The target is the structural protein MipA from an unclassified Oleiphilus.

Target sequence: MNKIQICVLLATLLNTASAFADLEGKKPRPQGWFWGFGAGYTESIYEGKGNEFIPIPAIGYIGESLEFYGPFGSYKFVKDGPFSARARLAVRFDGYEAEDSASLSGMDDRDRTIDGGLVFGYQPKDVARFEFSYMHDVLSKHKGSETSFQISRQFNRGPFFFVPEVSVHYLSANLIDYYYGVKESEATANRAAYSAKSGLSYRADLNFSTPILFGGFTRIDLGYVWYANEISDSPIVDETEGYNIRFAWTRFF

Starting binder sequence: MEEVDEDMLEALYAVKKYNSGYYDSIEERSRQTAMILYDPYEYMGDDDLDYEELLEVAKEVFAE

In silico complex, binder last:
Amino acid sequence: MNKIQICVLLATLLNTASAFADLEGKKPRPQGWFWGFGAGYTESIYEGKGNEFIPIPAIGYIGESLEFYGPFGSYKFVKDGPFSARARLAVRFDGYEAEDSASLSGMDDRDRTIDGGLVFGYQPKDVARFEFSYMHDVLSKHKGSETSFQISRQFNRGPFFFVPEVSVHYLSANLIDYYYGVKESEATANRAAYSAKSGLSYRADLNFSTPILFGGFTRIDLGYVWYANEISDSPIVDETEGYNIRFAWTRFF
Amino acid sequence: MEEVDEDMLEALYAVKKYNSGYYDSIEERSRQTAMILYDPYEYMGDDDLDYEELLEVAKEVFAE
């Protein structure tokens, strides 16, 4: 469940287009509502749990400061040359129910949540985009945080756009422990209690997009994650790496 | 800047060739296409990218 990646890629494209409203002579960016469809396919990290396919009808908005797409939204409150700052809210789709596999039997469920925080961007001309973010749980589920740093750059060739991205994600101990820990009361002979520490995960993503299909904008994202050792060491996790594929098609109203 | 302009024109001509029949008018096709293309070309760091100029270029391409 990596819908955060679709929103980050879309938000990154939208963030670079936000107008410098206080600059004389700079025309405002176009603003509007859009609609479309998306889907994601992701490999489950949890032992015995099947891969997930999530179809998404999409409605979103892009404007000077406000952007949202489905379960993700942001508000840009600073834009000063190549620098930006925004507030972000995003649904975190991590979690499981005990019924999702035999290996999870007897676990308490782990809930999805909403993370909220700040994102700082730096995009010098003709170099790359750099982002630093700090997100904290706002619904008291994992009660932790994720601090991220990402580098991306867009390459255009005719009607085709490519955005390679690499990122590092520092996950707090509370976050990892909530989703990947095993309480003493949940332990069995085949599933030891496990209390996780903070850790680093790494991602590489490639977004491909084009405006030449079906009267709208088509995006495909290929993602790959190297999970923190503290995640992959969990008794309920049987992967050290994972992949996801995301698709979206959108059109402005 | 000229290479970006060449890529943008190539994208517009590709839309003209491969993405027709989905729009009620040249004005709507131009608006949709310019809104889509604004972000990719703004991302390349052209702080002077002007949506209204992009829209006018799209109208010229689609009217040919």
């Amino acid at each position: 469940m990596n819908k955060i990646q679709i929103c980050v890629l879309l938000a990154t494209l939208l963030n670079t287009a936000s107008a410098f409203a206080d600059l004389e002579g700079k025309k405002p960016r176009p603003q509007g509502w859009f609609w479309g469809f998306g889907a994601g396919y992701t490999e489950s990290i949890y032992e015995g749990k099947g891969n997930e396919f999530i179809p998404i009808p999409a409605i979103g908005y892009i404007g000077e400061s406000l952007e949202f797409y489905g379960p993700f939204g942001s508000y840009k409150f600073v834009k000063d040359g190549p620098f930006s700052a925004r507030a972000r809210l995003a649904v975190r789709f991590d979690g499981y129910e005990a019924e999702d596999s035999a290996s999870l039997s007897g676990m308490d469920d782990r809930d999805r949540t909403i993370d909220g925080g700040l994102v700082f961007g730096y995009q010098p001309k003709d170099v790359a985009r750099f982002e630093f973010s700090y997100m904290h749980d706002v619904l008291s589920k994992h009660k932790g945080s994720e601090t991220s740093f990402q580098i991306s750059r867009q390459f255009n060739r005719g009607p085709f756009f490519f955005v390679p991205e690499v990122s590092v994600h520092y996950l707090s101990a509370n976050l990892i422990d909530y989703y990947y820990g095993v309480k003493e009361s949940e332990a069995t002979a085949n599933r030891a209690a496990y209390s996780a520490k903070s850790g680093l995960s790494y991602r590489a993503d490639l977004n491909f997009s084009t405006p030449i299909l079906f009267g709208g904008f088509t995006r495909i994202d290929l993602g790959y994650v190297w999970y923190a050792n503290e995640i992959s060491d969990s008794p309920i996790v049987d992967e050290t790496e994972g992949y996801n594929i995301r698709f979206a098609w959108t059109r402005f109203f | 800047m000229e290479e970006v302009d060449e890529d943008m024109l190539e994208a517009l001509y590709a839309v003209k060739k491969y993405n027709s029949g989905y729009y009620d008018s040249i004005e709507e096709r131009s608006r949709q296409t310019a809104m889509i293309l604004y972000d990719p070309y703004e991302y390349m760091g052209d702080d002077d990218l002007d949506y209204e100029e992009l829209l006018e270029v799209a109208k010229e391409v689609f009217a040919e």

All structures and binding effects described here are computed predictions that would need testing by experiment.

## Design 1

With Y22D + D39M + E42D in the binder, the modelled interface deteriorates sharply from the start. Y22 lies against target F214 and G215, and the short, charged aspartate gives up that packing. M39 trades a salt bridge to target R29 for contact with target I62, while binder D42 takes over the bridge. Since the charge pair is replaced, the loss at position 22 is the likelier cause. The starting binder remains the running best.

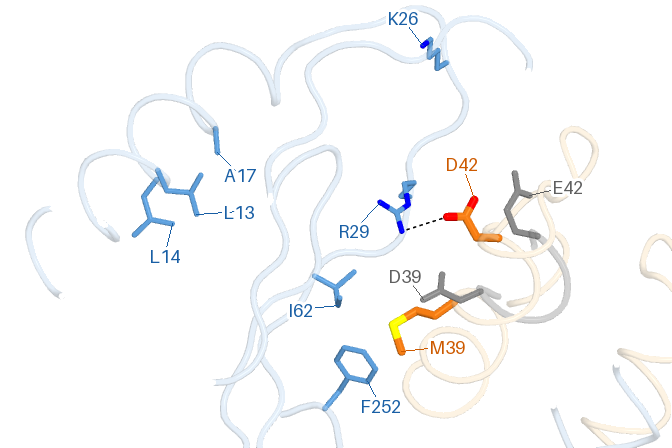
D39M + E42D near target R29, I62 and F252, with old side chains gray, new ones orange and target residues blue. These views use one predicted model apiece and draw its polar contacts as dashes; the text counts only contacts that most of the models share.

## Design 2

Q32Y + M35H + D39M also makes the modelled interface deteriorate greatly. Y32 hydrogen bonds to the target backbone at G215 and G216, whereas Q32 bonds at F252. H35 keeps the methionine's partners, but M39 again drops the salt bridge to target R29. Binder R31 also loses its bond to target F253, so a looser hold on the target's C-terminus may contribute.

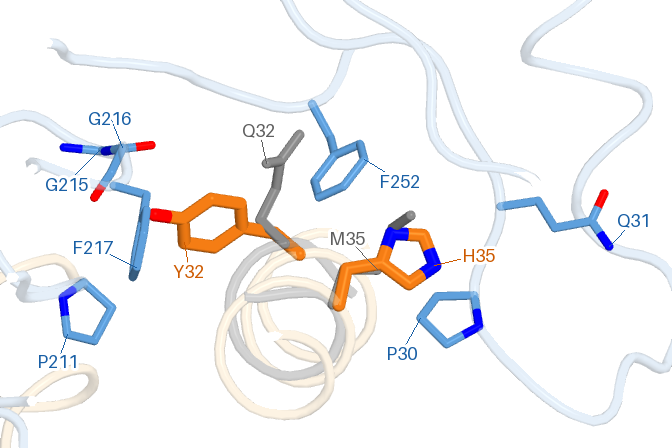
Q32Y + M35H beside target P30, G215, G216 and F252.

## Design 3

Y23K + E28L + D50W brings a severe deterioration of the modelled interface. In the running best, binder loop residue Y23 rests on target G215 and R251, and binder D50 on target K27. A lysine beside that arginine could be repelled, but the variant cannot be placed reliably, so its contacts are unknown.

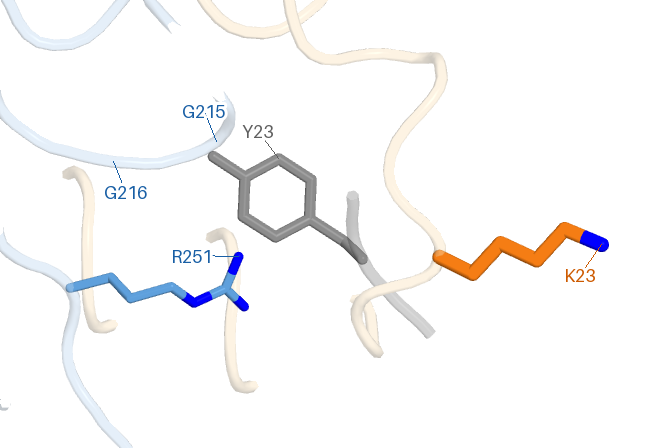
Y23K with target G215, G216 and R251.

## Design 4

Under V15S + D47N + Y51E, the modelled interface deteriorates steeply. V15, in the binder's first helix, normally covers target P211, and Y51, in the third, covers target P30. Polar replacements may suit these nonpolar rings poorly, although no dependable binding arrangement emerges to check that idea.

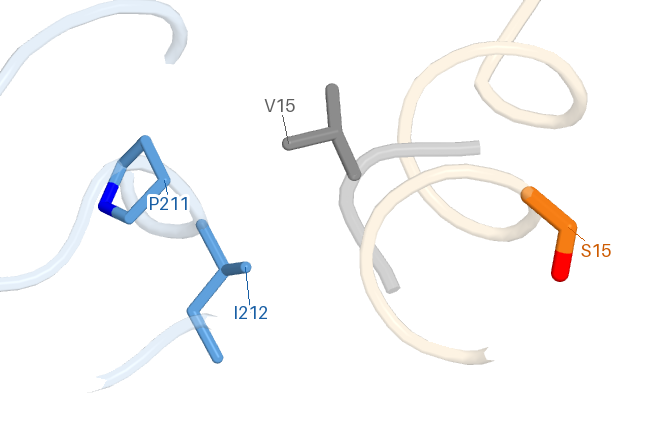
V15S overlaid on the earlier design's pose, near target P211 and I212.

## Design 5

The next design carries N19P + M44Y + L49I, and the modelled interface deteriorates markedly. Binder loop residue N19 hydrogen bonds to the target backbone at P211, F214 and G215. Proline has no hydrogen bond donor and makes no lasting contact here. Y44 finds new packing on target R129, Q154 and V163, apparently too little to compensate.

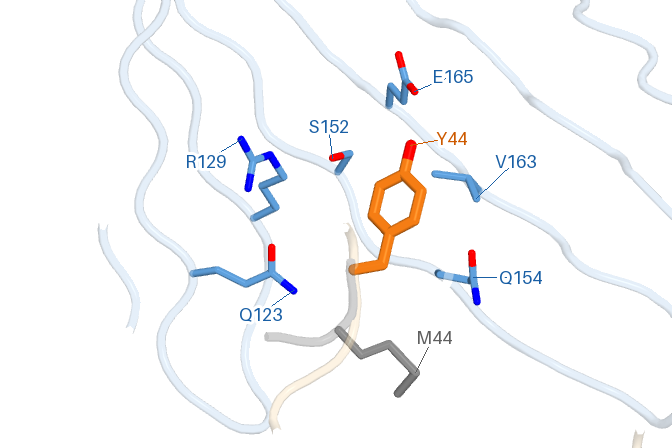
M44Y near target R129, Q154 and V163, with the old binder overlaid on the new pose.

## Design 6

A11I + I36Y + Y43I causes the modelled interface to deteriorate. I11 adds contact with target F161, and Y36 a hydrogen bond to the backbone of target G215. I43, however, lacks the tyrosine's reach and hydroxyl, losing its packing around target R129 and its bond to target S152. The whole binder also shifts, making the cause hard to assign.

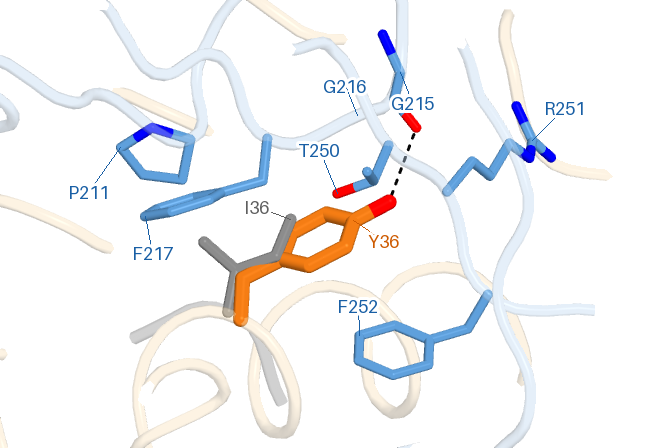
I36Y among target P211, G215, F217, R251 and F252.

## Design 7

The modelled interface deteriorates with Y23H + Y43V + G45Y. H23 lets go of target G215 and R251, V43 only grazes target Q123 and Q154, and Y45 finds no stable partner. The original tyrosines seem useful because of where they sit, and adding one elsewhere does not replace them.

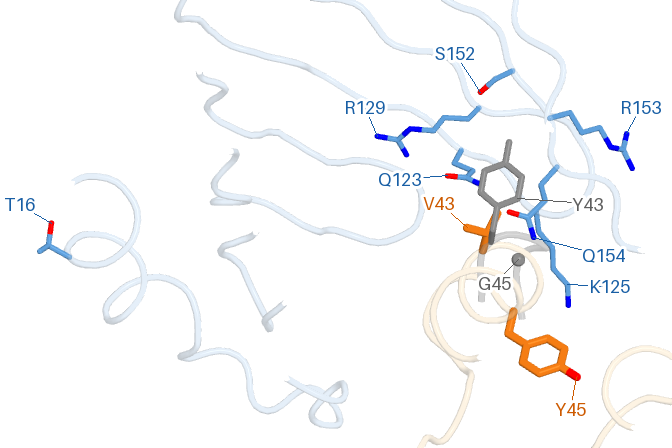
Y43V + G45Y near target Q123, K125, R129 and Q154.

## Design 8

With Q32N + I36T + D39F, all in the binder's second helix, the modelled interface improves. F39 gives up the salt bridge to target R29 but packs against target R29, P30, I62 and F252, a broader patch than methionine reaches. N32 keeps the bond to the backbone of target F252, the smaller T36 still meets target P211 and F217, and binder E28 gains a salt bridge to target R251.

An aromatic ring filling a largely nonpolar patch is a plausible explanation, though its effect is not isolated. All three substitutions carry forward as the running best.

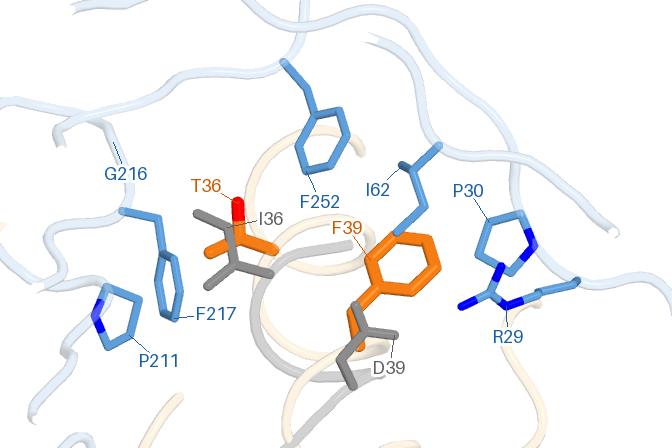
I36T + D39F with target R29, P30, I62, P211, F217 and F252.

## Design 9

Adding Y18L + Y22F + F39N makes the modelled interface deteriorate sharply. L18 and F22 preserve the contacts of the tyrosines they replace, whereas the small, polar N39 retains only target I62. This supports the value of a ring at position 39, although binder M44 also loses a backbone hydrogen bond to target Q123.

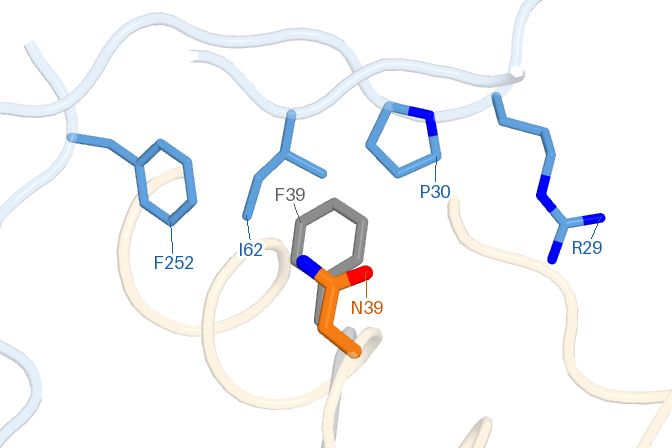
F39N beside target R29, P30, I62 and F252.

## Design 10

For Y22S + M35L + Y41M, the result is a deterioration of the modelled interface. S22 keeps its backbone bond to target R251 but no longer covers target F214 and G215. L35 loses target Q31, and M41 scarcely reaches target F161, the aromatic partner of binder Y41. Thinner packing at several sites probably adds up.

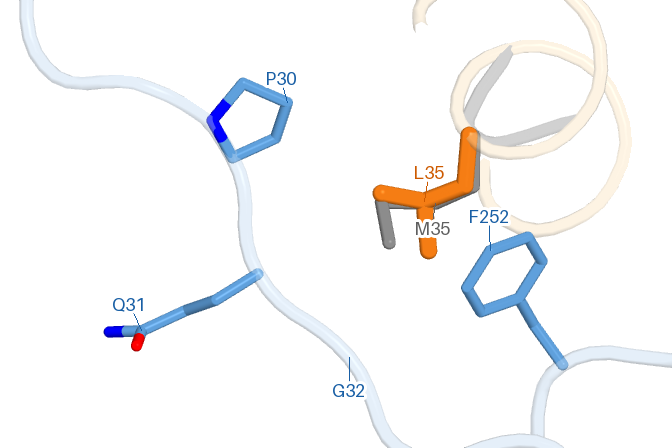
M35L next to target P30, Q31 and F252.

## Design 11

Y22L + L37Y + D50I leads the modelled interface to deteriorate greatly. L22 keeps the tyrosine's contacts and Y37 extends to target P159, but uncharged I50 cannot maintain the running best's salt bridge to target K27. Hydrogen bonds from binder N19 to target F214 and from binder M44 to target Q123 also disappear. These polar losses may outweigh the extra packing.

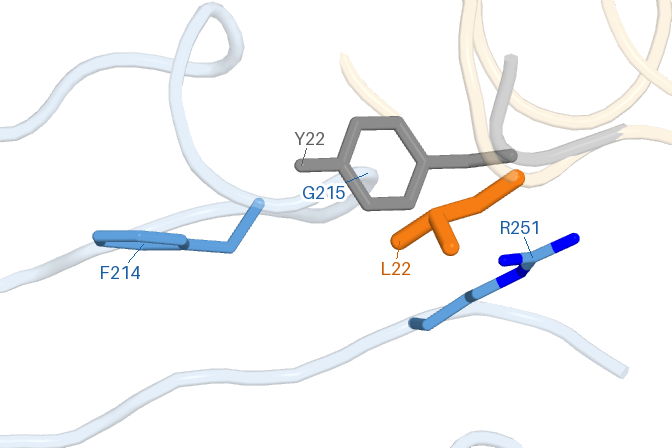
Y22L with target F214, G215 and R251.

## Design 12

After Y22Q + M35Y + L37V, the modelled interface deteriorates severely. Y35 adds a hydrogen bond to the backbone of target Q31. However, Q22 abandons target F214 and G215, the shorter V37 largely withdraws from target F161 and P211, and binder F39 loses target F252. New polar contacts seem a poor exchange for this much nonpolar packing.

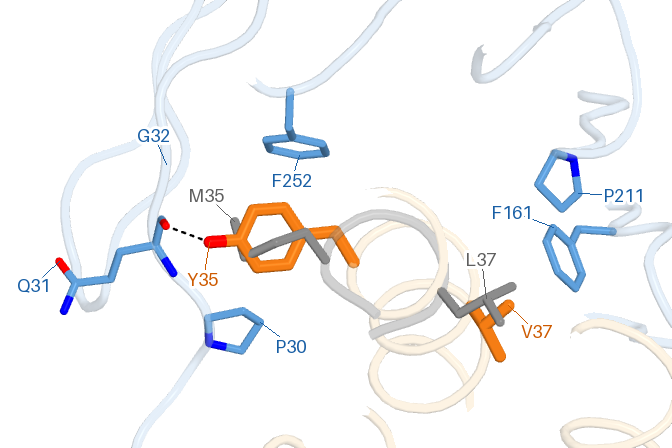
M35Y + L37V near target Q31, F161, P211 and F252.

## Design 13

N19Q + M44Q + Y51F leaves the modelled interface essentially unchanged. Unlike proline, Q19 retains a side-chain amide and still bonds to the target backbone at P211 and G215. Q44 turns packing against target N156 into a hydrogen bond, and F51 covers target P30 without needing a hydroxyl. The substitutions appear tolerated together, but the running best is kept.

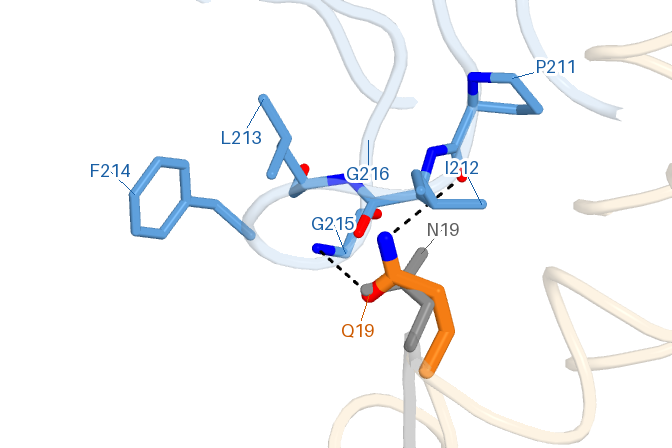
N19Q alongside the target loop from P211 to G216.

## Design 14

With Y22V + Y38W + Y41S, the modelled interface deteriorates steeply. W38 keeps the tyrosine's packing on target R29 and P30, although neighbouring binder F39 loses contact with that arginine. V22 no longer reaches target F214, nor S41 target F161. Removing these ring-to-ring contacts is a likely cost.

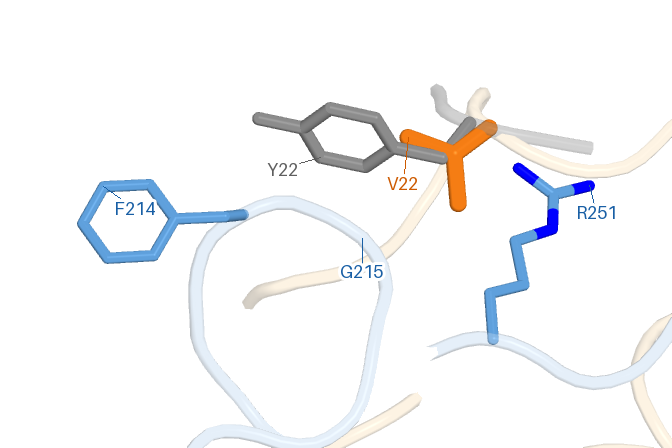
Y22V beside target F214, G215 and R251.

## Design 15

The modelled interface improves with D7E + P40Q + M44Q. Where D7 hardly reaches the target, the longer E7 packs against target N156 and R157 and bonds to the target backbone at R157 and G158. Q40 keeps the proline's contacts with target F161 and F217 while adding a side-chain hydrogen bond to target Q154. Q44 again bonds to target N156.

Since M44Q also appears in the neutral design 13, positions 7 and 40 may matter more, or the three may cooperate. All are carried into the new running best.

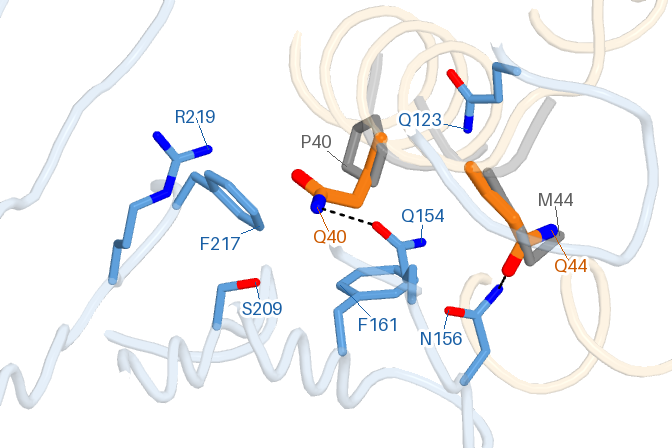
P40Q + M44Q among target Q123, Q154, N156, F161 and F217.

## Design 16

Under E7N + V15S + Q40V, the modelled interface holds roughly steady. N7 still bonds to the backbone of target G158. V40 keeps target F161 and F217 but lacks the side-chain bond to target Q154, suggesting that this bond is dispensable. S15 loosens its contact with target P211 at little apparent cost, so V15S alone may not explain design 4. The running best stands.

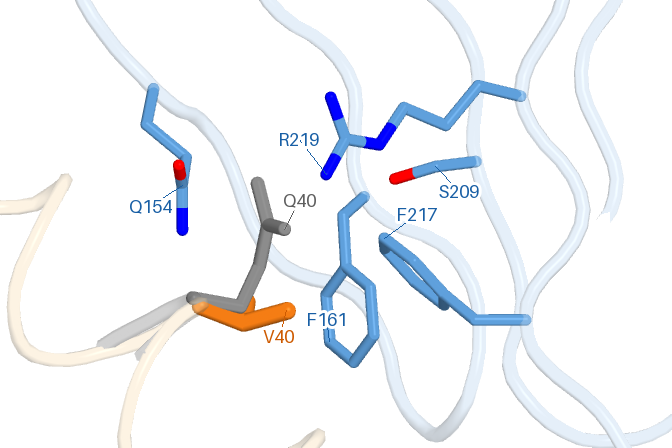
Q40V near target Q154, F161 and F217.

## Design 17

A11V + R31F + D47W produces little net change in the modelled interface. V11 stays on target P159. F31 exchanges a hydrogen bond to target F253 for packing on target F252 and F253, and W47 swaps a salt bridge to target K79 for broad contact that includes target G81, Q123 and K125. Gains in packing plausibly offset the polar losses, and none of these substitutions is kept.

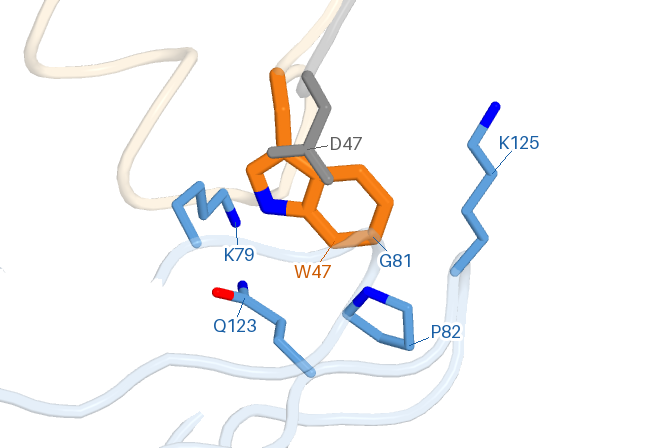
D47W with target K79, G81, P82, Q123 and K125.

## The resulting binder

Design 15 is the best overall. It carries D7E + Q32N + I36T + D39F + P40Q + M44Q, and its modelled interface is confidently predicted and greatly improved over the start.

Final binder sequence: MEEVDEEMLEALYAVKKYNSGYYDSIEERSRNTAMTLYFQYEYQGDDDLDYEELLEVAKEVFAE

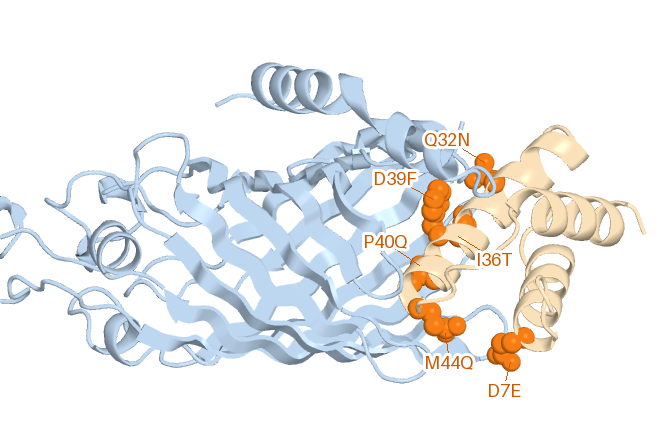
The whole final complex, with the target pale blue, the binder pale orange and side chains that differ from the start as orange spheres.

## What MipA wants from a binder

Because the substitutions come in groups, preferences at single positions are inferences. Along the binder's second helix, the predictions favor an aromatic F39, supported by M35 and Y38, on the target patch of R29, P30, I62 and F252. They also favor L37 and Y41 against target F161, and tyrosine at position 43 reaching target R129.

Exposed target backbone appears to suit polar side chains: an amide at binder position 19 for the target loop from P211 to G215, an amide at 32 for target F252, and glutamate or asparagine at 7 for target G158. Binder Q44 pairs with target N156, while position 40 accepts glutamine or valine. Acidic binder residues E28, E42 and D50 complement target R251, R29 and K27, respectively.

The predictions favor keeping binder Y22 and Y23, since every design replacing either deteriorates, even when the replacement's own contacts survive. They argue against proline at 19, a small polar residue at 39, and smaller side chains at 37, 41 or 43. Added bulk elsewhere shows no predicted benefit when these established contacts are lost.